Substitutions in a minibinder against a DinB family protein

The starting design was a minibinder of 74 residues, set against a DinB family protein from Membranihabitans, whose sequence here may be just one domain.

Target: MLHRMKGLIVVVLLFTCSGLYGQSYLAEIKEKWSHSAQYFQDIAALMPDSLYDFKPTPKSMTFGEQLVHAAQNMINLSRNQLAFTNQEIPEKPLDQASPSVVRHFLKSAFDYASQAIGEETEETLNRTTKFFAGPKTHRQIINLMHDHATHHRGQLIVYLRLNAIAPPKYVGW

Starting design: MKTLEEIMLEVIREVVRRVEAGEITSIPDEYFSPIYDDHRLLADPDLINFVFYASDGDMELTDHVLEFLKSQLK

Predicted complex (target, then binder):
């Protein structure tokens, strides 16, 4: 009798522990992605529309081009690497699109990526996907997606400062 | 008139040549920046991603990246 109860307790504990580990990472990255989305959109909203064509050097992307570039990256990774096909892909705006169209695209891209991340499970996080720099897990792709957004966010803060605009409060957590 | 694919292959051949000659150890972003805006016309998701990141800054030439580039020349 006692040995059967010990076996049951061990099975139950292993089952619950497995669930907690997967949900812990997904809970953290969903929260971090939500903060990243707001942070990026706050930066986009702080730049006056007349300065969306500003660039620090002749070879730099403009402010608006940076937003479209960052947005397109998270869409591509979500669609192609995370295999998220549950919704239509947000359409990249035409060249010279108005700043309001660019900000709408940026929001749509973050929403699309947020839903792709929301479809992940403990099992799918560990699945590998084809990538030109070698096979990556879905977790590695999500980390890359966040890294790339942070990379461009950091550059865009300099765009704001070069125009004497205070950046939004830091929310990198 | 050269197609996007022909331009892409020419750039890839030159990058591979220079790497194998020991002339470069990373891919300068200017190699792929002219192609970046047209990258959505490419059918291969790996090539799309490669062009995207190759235009974002100098790219490290790992064994995987070099093997990927060589695979495009076959």
């Amino acid at each position: 009798m006692l040995h059967r109860m010990k076996g049951l307790i061990v099975v139950v504990l292993l089952f619950t522990c497995s669930g907690l580990y997967g949900q812990s990472y997904l809970a953290e990255i969903k929260e971090k992605w939500s903060h990243s989305a707001q942070y990026f959109q706050d930066i986009a909203a702080l730049m006056p529309d007349s300065l969306y064509d500003f660039k620090p050097t002749p070879k730099s992307m403009t402010f608006g081009e940076q937003l479209v570039h960052a947005a397109q990256n998270m869409i591509n990774l979500s669609r192609n690497q995370l295999a998220f096909t549950n919704q239509e892909i947000p359409e990249k705006p035409l060249d010279q699109a108005s700043p309001s169209v660019v900000r709408h695209f940026l929001k749509s891209a973050f929403d699309y990526a947020s839903q792709a991340i929301g479809e992940e499970t403990e099992e799918t996080l560990n699945r590998t996907t084809k990538f030109f720099a070698g096979p990556k897990t879905h977790r590695q792709i999500i980390n890359l997606m966040h890294d790339h957004a942070t990379h461009h966010r950091g550059q865009l803060i300099v765009y704001l400062r070069l125009n004497a605009i205070a950046p939004p409060k830091y929310v990198g957590w | 008139m050269k197609t996007l694919e022909e331009i892409m292959l020419e750039v890839i051949r030159e990058v591979v040549r220079r790497v194998e000659a020991g002339e470069i150890t990373s891919i300068p972003d200017e190699y792929f920046s002219p192609i970046y805006d047209d990258h959505r016309l490419l059918a291969d998701p790996d090539l799309i991603n490669f062009v995207f990141y190759a235009s974002d800054g100098d790219m490290e030439l790992t064994d995987h990246v070099l093997e990927f580039l060589k695979s495009q020349l076959k």

Every structure and effect reported here came from computer prediction, not from experiment.

The binder sat mainly on its third helix. There, F52 lay against target H69, Q72 and N73, Y53 reached target L144 and H148, and D46 formed a salt bridge with target K130. Just past that helix, binder D56 hydrogen-bonded to target H69, H148 and H152. Binder F50, M59, H64, V65 and F68 gathered around the target loop carrying F132, A133 and G134. Each mutant was made from, and compared with, the running best, initially this design.

Mutant 1. Y53→F removed the hydroxyl from a helix 3 tyrosine that hydrogen-bonded to target N73 and rested against F131, F132, L144 and H148. The mutant was predicted to bind more tightly and became the running best. The ring gave up the hydrogen bond, kept its packing and added target L77, although binder D46 lost touch with target F132. This largely nonpolar pocket probably suited a ring without a polar tip.

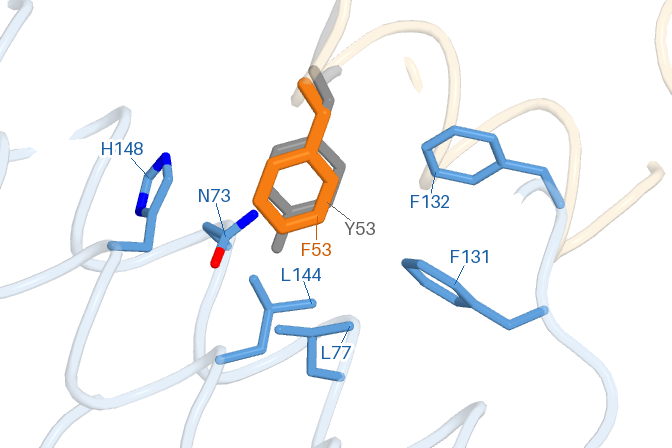
Y53→F, with the old side chain in gray, the new in orange, and target N73, L77, F131, F132, L144 and H148 in blue. In every panel, a dashed line is a polar contact in that particular model; the description keeps to bonds found in a majority of the models.

Mutant 2. F68→H changed a helix 4 residue that leaned on target F132. It was expected to hurt greatly and was dropped. The binder could no longer be placed reliably, perhaps because a smaller, more polar ring weakened the hydrophobic cluster around target F132.

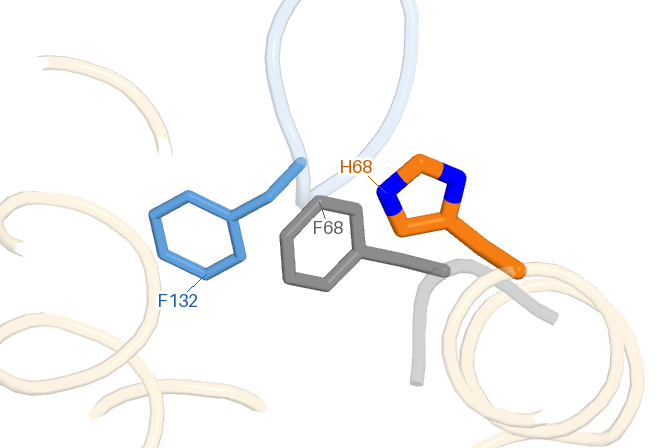
F68→H beside target F132, overlaid on the earlier design's pose.

Mutant 3. D29→A/P45→W/D56→Y/V65→A altered a helix 2 residue with no lasting target contact, the proline against target N80, the aspartate bonded to the target histidines, and the valine against target F132 and A133. A far weaker binder was expected, and the set was discarded. No dependable pose emerged. Losing the aspartate's hydrogen bonds was a plausible cause, but no substitution was tested alone.

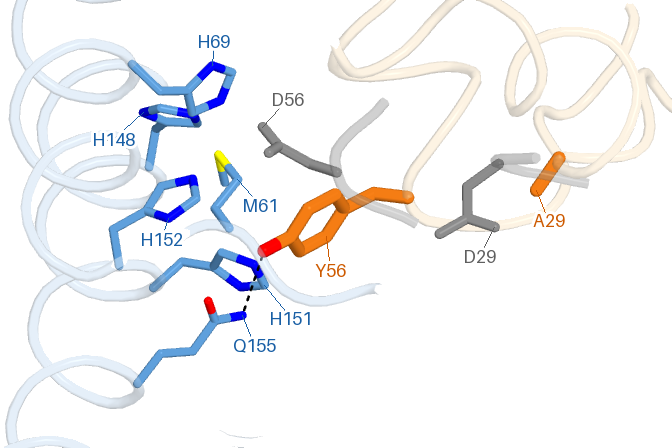
D56→Y and D29→A, with target M61, H69, H148, H151, H152 and Q155.

Mutant 4. F53→K put lysine in place of the ring lodged among target L77, F131, F132, L144 and H148. This mutant was predicted to bind much more weakly, so F53 stayed. Its position on the target was uncertain, probably because burying a charge among nonpolar side chains is costly.

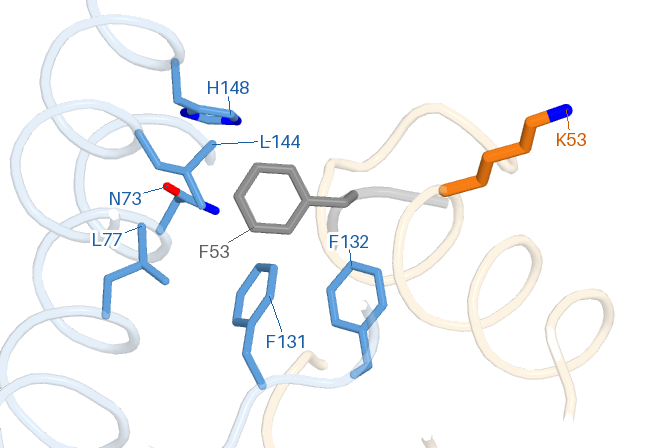
F53→K among target N73, L77, F131, F132, L144 and H148.

Mutant 5. F52→Q replaced the helix 3 ring lying on target H69, Q72 and N73. The substitution was expected to help and was carried forward. Glutamine hydrogen-bonded to target H69, N73 and N76 and to the H69 backbone. Binder P34 also reached target M61, and binder D37 met target Q72 and N76. An amide, which both donates and accepts hydrogen bonds, seemed to match this polar patch better than a ring.

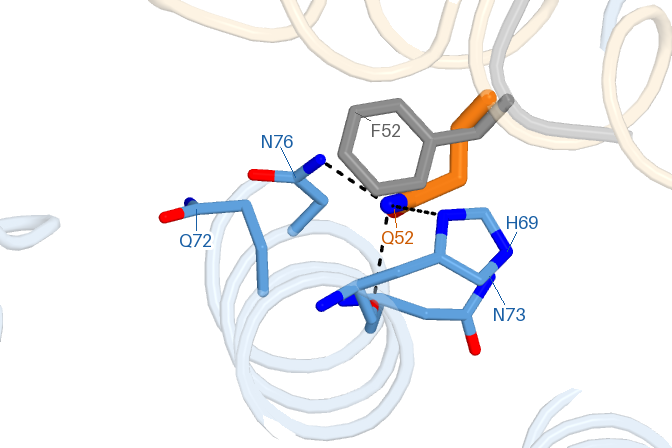
F52→Q with target H69, Q72, N73 and N76.

Mutant 6. F53→H exchanged the ring between target L77, F131, F132, L144 and H148 for a more polar one. Weaker binding was predicted, and the running best stood. Histidine hydrogen-bonded to target N73 but no longer packed against F131 or H148, while binder D37 and R40 lost polar contacts. As with tyrosine, a bond to N73 apparently counted for less than a good nonpolar fit.

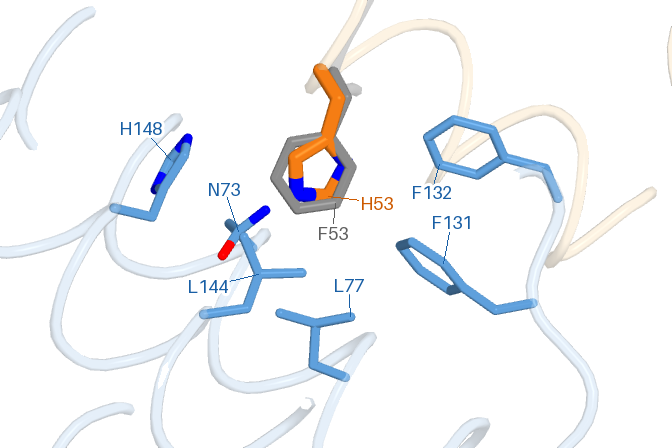
F53→H among target N73, L77, F131, F132, L144 and H148.

Mutant 7. F50→M swapped a helix 3 ring resting on target F132 for a flexible chain. The result was expected to be a weaker binder and was not kept. Methionine still touched target F132, and binder F53 gained target N73, but the contacts recently made by binder P34 and D37 disappeared. A rigid ring may have supported F132 better.

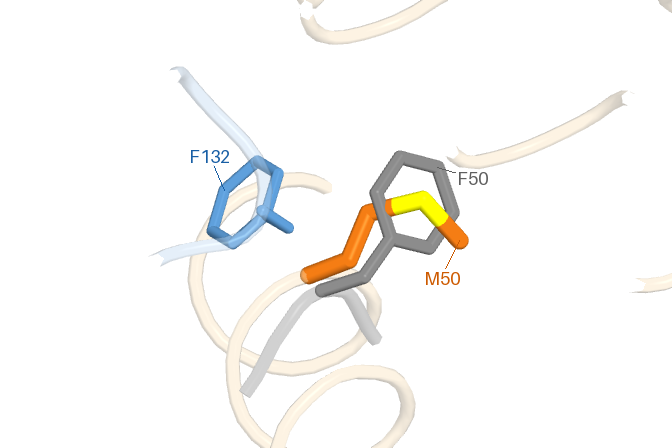
F50→M beside target F132.

Mutant 8. R40→N/I48→Q/N49→D/S55→M changed one loop position and three in helix 3. R40 had formed a salt bridge with target E91 and bonded to the K92 backbone, and N49 had bonded to target N80 and Q81 while touching F131 and F132. I48 and S55 had only grazed target N76 and H69, respectively. Tighter binding was predicted, and all four entered the running best. M55 now lay against target H69, and D49 kept the hydrogen bonds and the F132 contact. N40 and Q48 hardly met the target, and binder P34 and D37 lost their contacts with target M61, Q72 and N76. The methionine's added packing may have contributed, but credit belonged to the set.

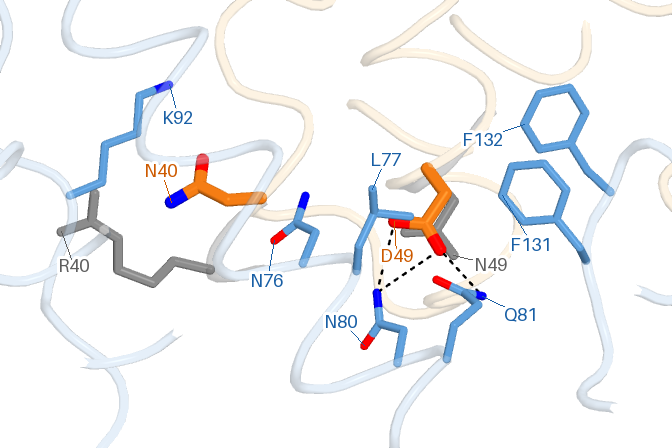
N49→D and R40→N, with target N76, L77, N80, Q81, K92, F131 and F132.

Mutant 9. H64→N shrank a helix 4 side chain that covered target A133 and G134. It was expected to hurt severely and was rejected. No trustworthy pose was found. The flat ring may have fitted this exposed stretch of target backbone in a way a small amide could not.

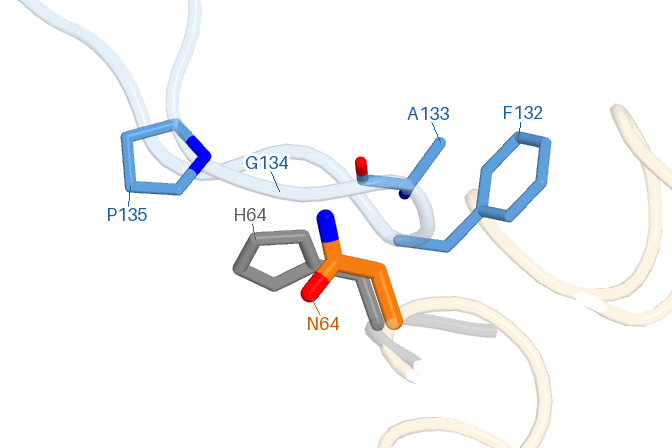
H64→N near target F132, A133, G134 and P135, overlaid on the earlier design's pose.

Mutant 10. D37→Q altered a loop residue whose backbone hydrogen-bonded to target K92. The mutant was predicted to bind more weakly, so D37 remained. The backbone bond survived, leaving the contacts with no explanation to offer. Removing a negative charge near the lysine was one possibility.

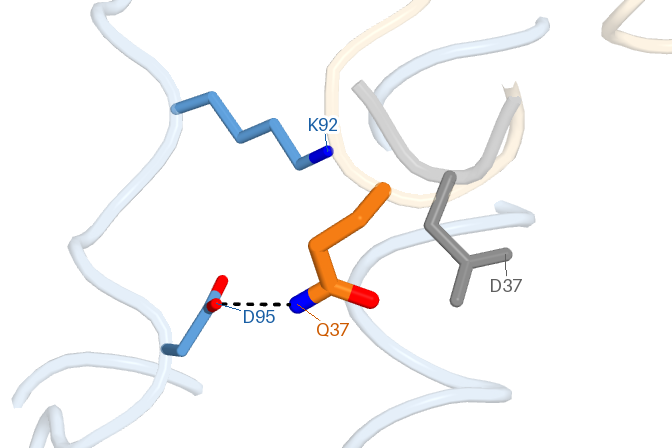
D37→Q with target K92 and D95.

Mutant 11. H39→Q replaced a loop histidine that only brushed target Q72, N76 and K92. A much weaker binder was expected, and it was set aside. The complex could not be modelled with confidence. Such light contacts did not account for this; the histidine may have helped shape the binder's own loop.

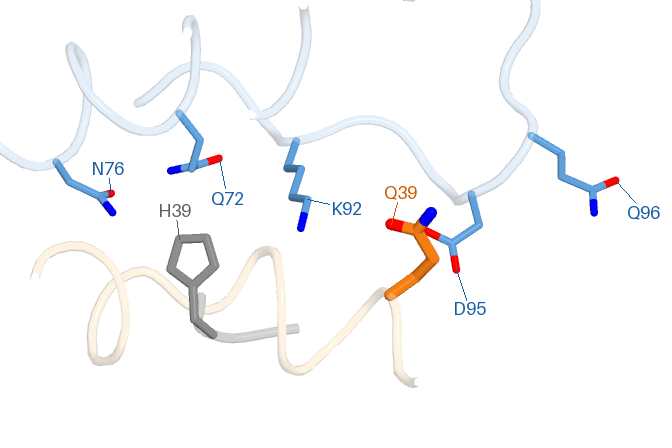
H39→Q near target Q72, N76, K92, D95 and Q96, overlaid on the earlier design's pose.

Mutant 12. H39→N/D46→Y/F50→V/H64→F changed that same histidine, the salt-bridge partner of target K130, and the rings on target F132 and on A133 and G134. Binding was predicted to be far weaker, and none was retained. There was no reliable pose. Positions 39, 50 and 64 had each proved sensitive to other substitutions, so the damage could have had several sources.

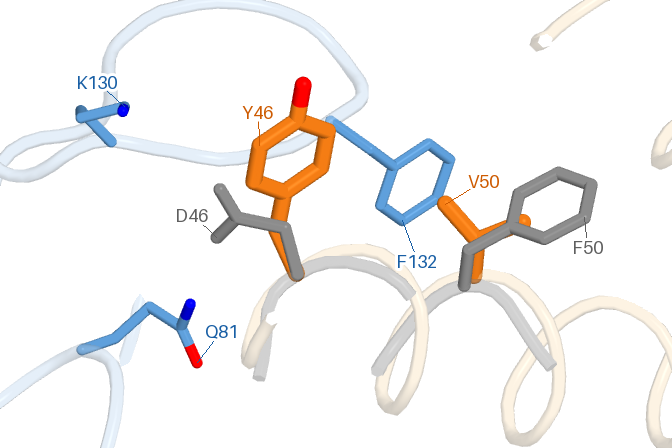
D46→Y and F50→V, with target Q81, K130 and F132.

Mutant 13. D46→E/D49→K/F50→L/F53→Y reworked helix 3 where it met target K130, N80 and Q81, F132, and the pocket by L144. The combination was expected to hurt badly and was abandoned. The binder's placement became uncertain. Restoring the less favored tyrosine and reversing the charge at 49 were both suspects, though their effects could not be separated from the rest.

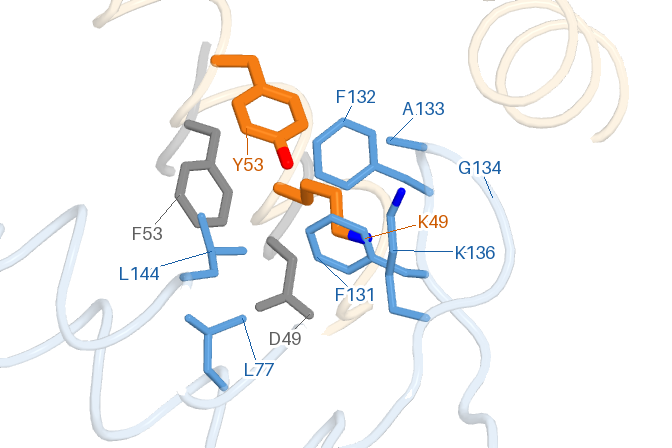
F53→Y and D49→K near target L77, F131, F132, A133, G134, K136 and L144, overlaid on the earlier design's pose.

Mutant 14. Q48→R lengthened a helix 3 side chain that skimmed target N76 and N80. The prediction was for weaker binding, and Q48 stayed. Arginine made no firmer contact, while binder P45 and V65 came away from target N80 and F132, respectively. The larger, charged residue may have nudged the binder out of position.

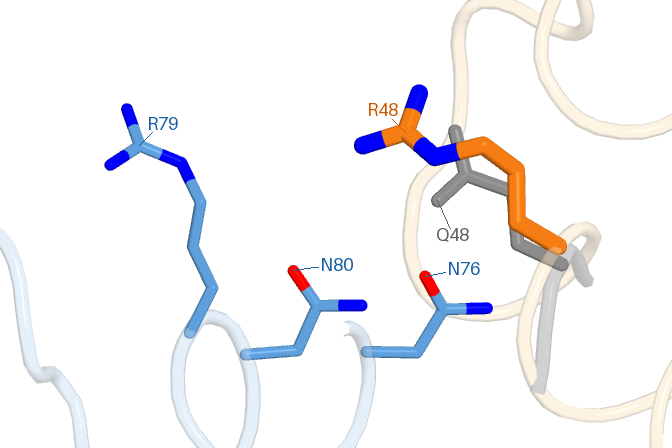
Q48→R with target N76, R79 and N80.

Mutant 15. D37→P/N40→L/D46→S/D49→Y replaced two loop residues by target K92, the partner of target K130, and the aspartate bonded to target N80 and Q81. This was expected to be a far weaker binder and was not pursued. L40 settled against target Q72 and K92, and Y49 against Q81, F131 and F132, with a bond to the F132 backbone. However, the salt bridge and the former hydrogen bonds at 37 and 49 vanished, and binder Q52 traded its bond to target H69 for one to N76. The new packing apparently could not repay these losses.

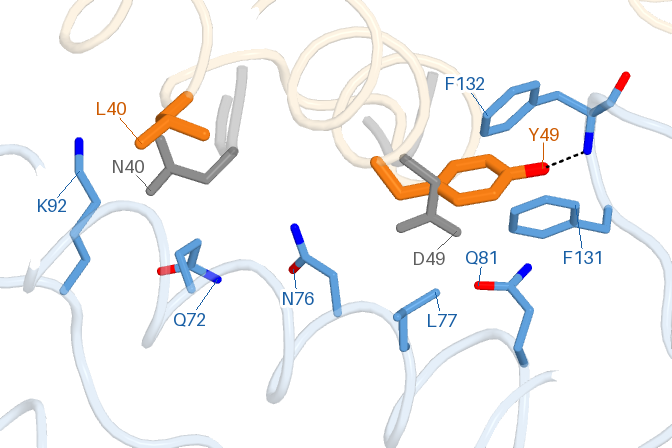
D49→Y and N40→L, with target Q72, N76, L77, Q81, K92, F131 and F132.

Mutant 16. D37→I put a branched, nonpolar residue at the loop position whose backbone bonded to target K92. It was expected to hurt and was left out. The bond again persisted, so the contacts gave no reason. As with glutamine, the aspartate's charge or its influence on loop shape may have been missed.

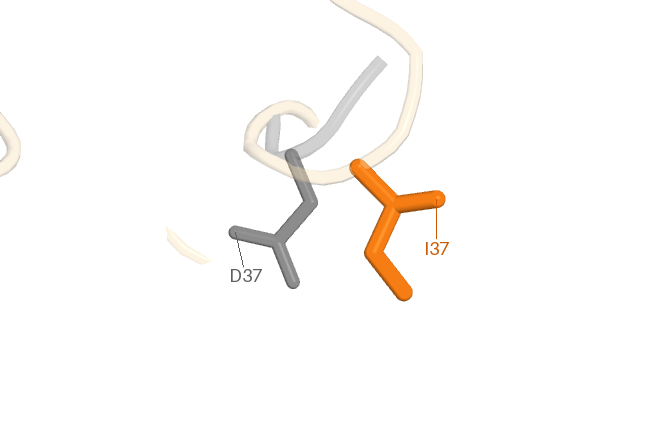
D37→I, with no target residue close enough to be drawn.

Mutant 17. D37→N/D49→E/F53→Y/D56→E made conservative changes to the residues facing target K92, N80 and Q81, the L144 pocket, and the histidines. The mutant was predicted to bind far more weakly and was discarded. N37 kept its backbone bond, and E56 added one to target H151. E49, however, lost target N80 and Q81 and touched only F131, while Y53 bonded to target N73 but left L77. The longer acids may have shifted helix 3, though no single substitution could be blamed.

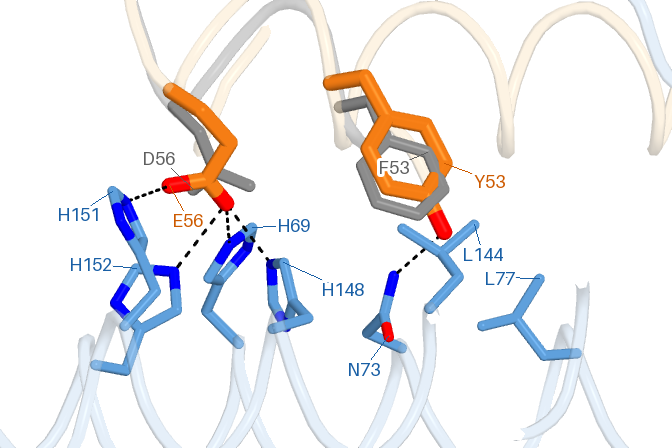
F53→Y and D56→E, with target H69, N73, L77, L144, H148, H151 and H152.

Mutant 18. Q48→Y placed a ring where glutamine lightly touched target N76 and N80. Much weaker binding was predicted, and the running best was unchanged. Tyrosine pressed against target Q72 and N76, and binder N40 against target K92. Meanwhile binder D37 and Q52 lost their bonds to target K92 and H69, and binder V65 left target F132. As with arginine, added bulk seemed to disturb contacts elsewhere.

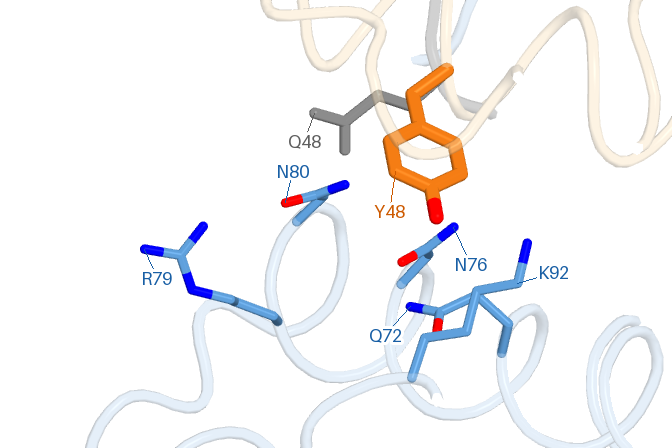
Q48→Y with target Q72, N76, R79, N80 and K92.

The overall best was mutant 8, carrying R40→N/I48→Q/N49→D/F52→Q/Y53→F/S55→M relative to the start. It was predicted to bind far more tightly than the starting design, with a confidently modelled interface.

Final design: MKTLEEIMLEVIREVVRRVEAGEITSIPDEYFSPIYDDHNLLADPDLQDFVQFAMDGDMELTDHVLEFLKSQLK

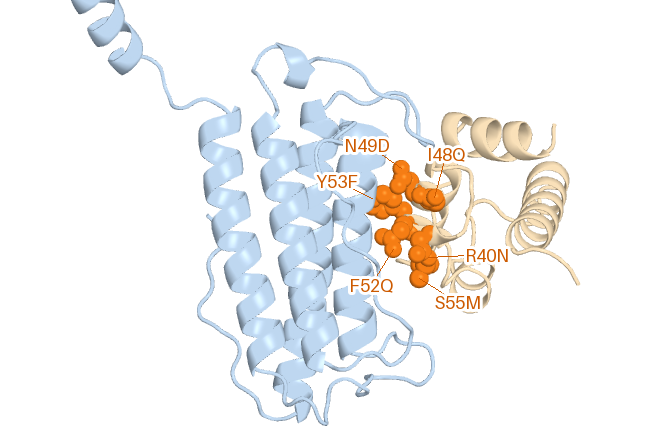
The whole final complex, with the target in pale blue, the binder in pale orange, and side chains that differ from the start as orange spheres.

The predictions favored matching helix 3 to two neighboring target surfaces. Binder position 53 did best with phenylalanine in the pocket lined by target L77, F131, F132 and L144, while position 52 preferred glutamine against the polar target H69 and N73. Around the target's F132 loop, they favored keeping the rings of binder F50, H64 and F68, alongside M59 and V65.

The best design also used binder D46 against target K130, D49 against target N80 and Q81, M55 against target H69, and D56 against the target histidines, although none of these positions was varied alone. Binder D37 and H39 were worth preserving despite their modest contacts. The predictions argued against polar or charged groups at 53, bulky residues at 48, and gaining new packing at the expense of existing hydrogen bonds across the interface.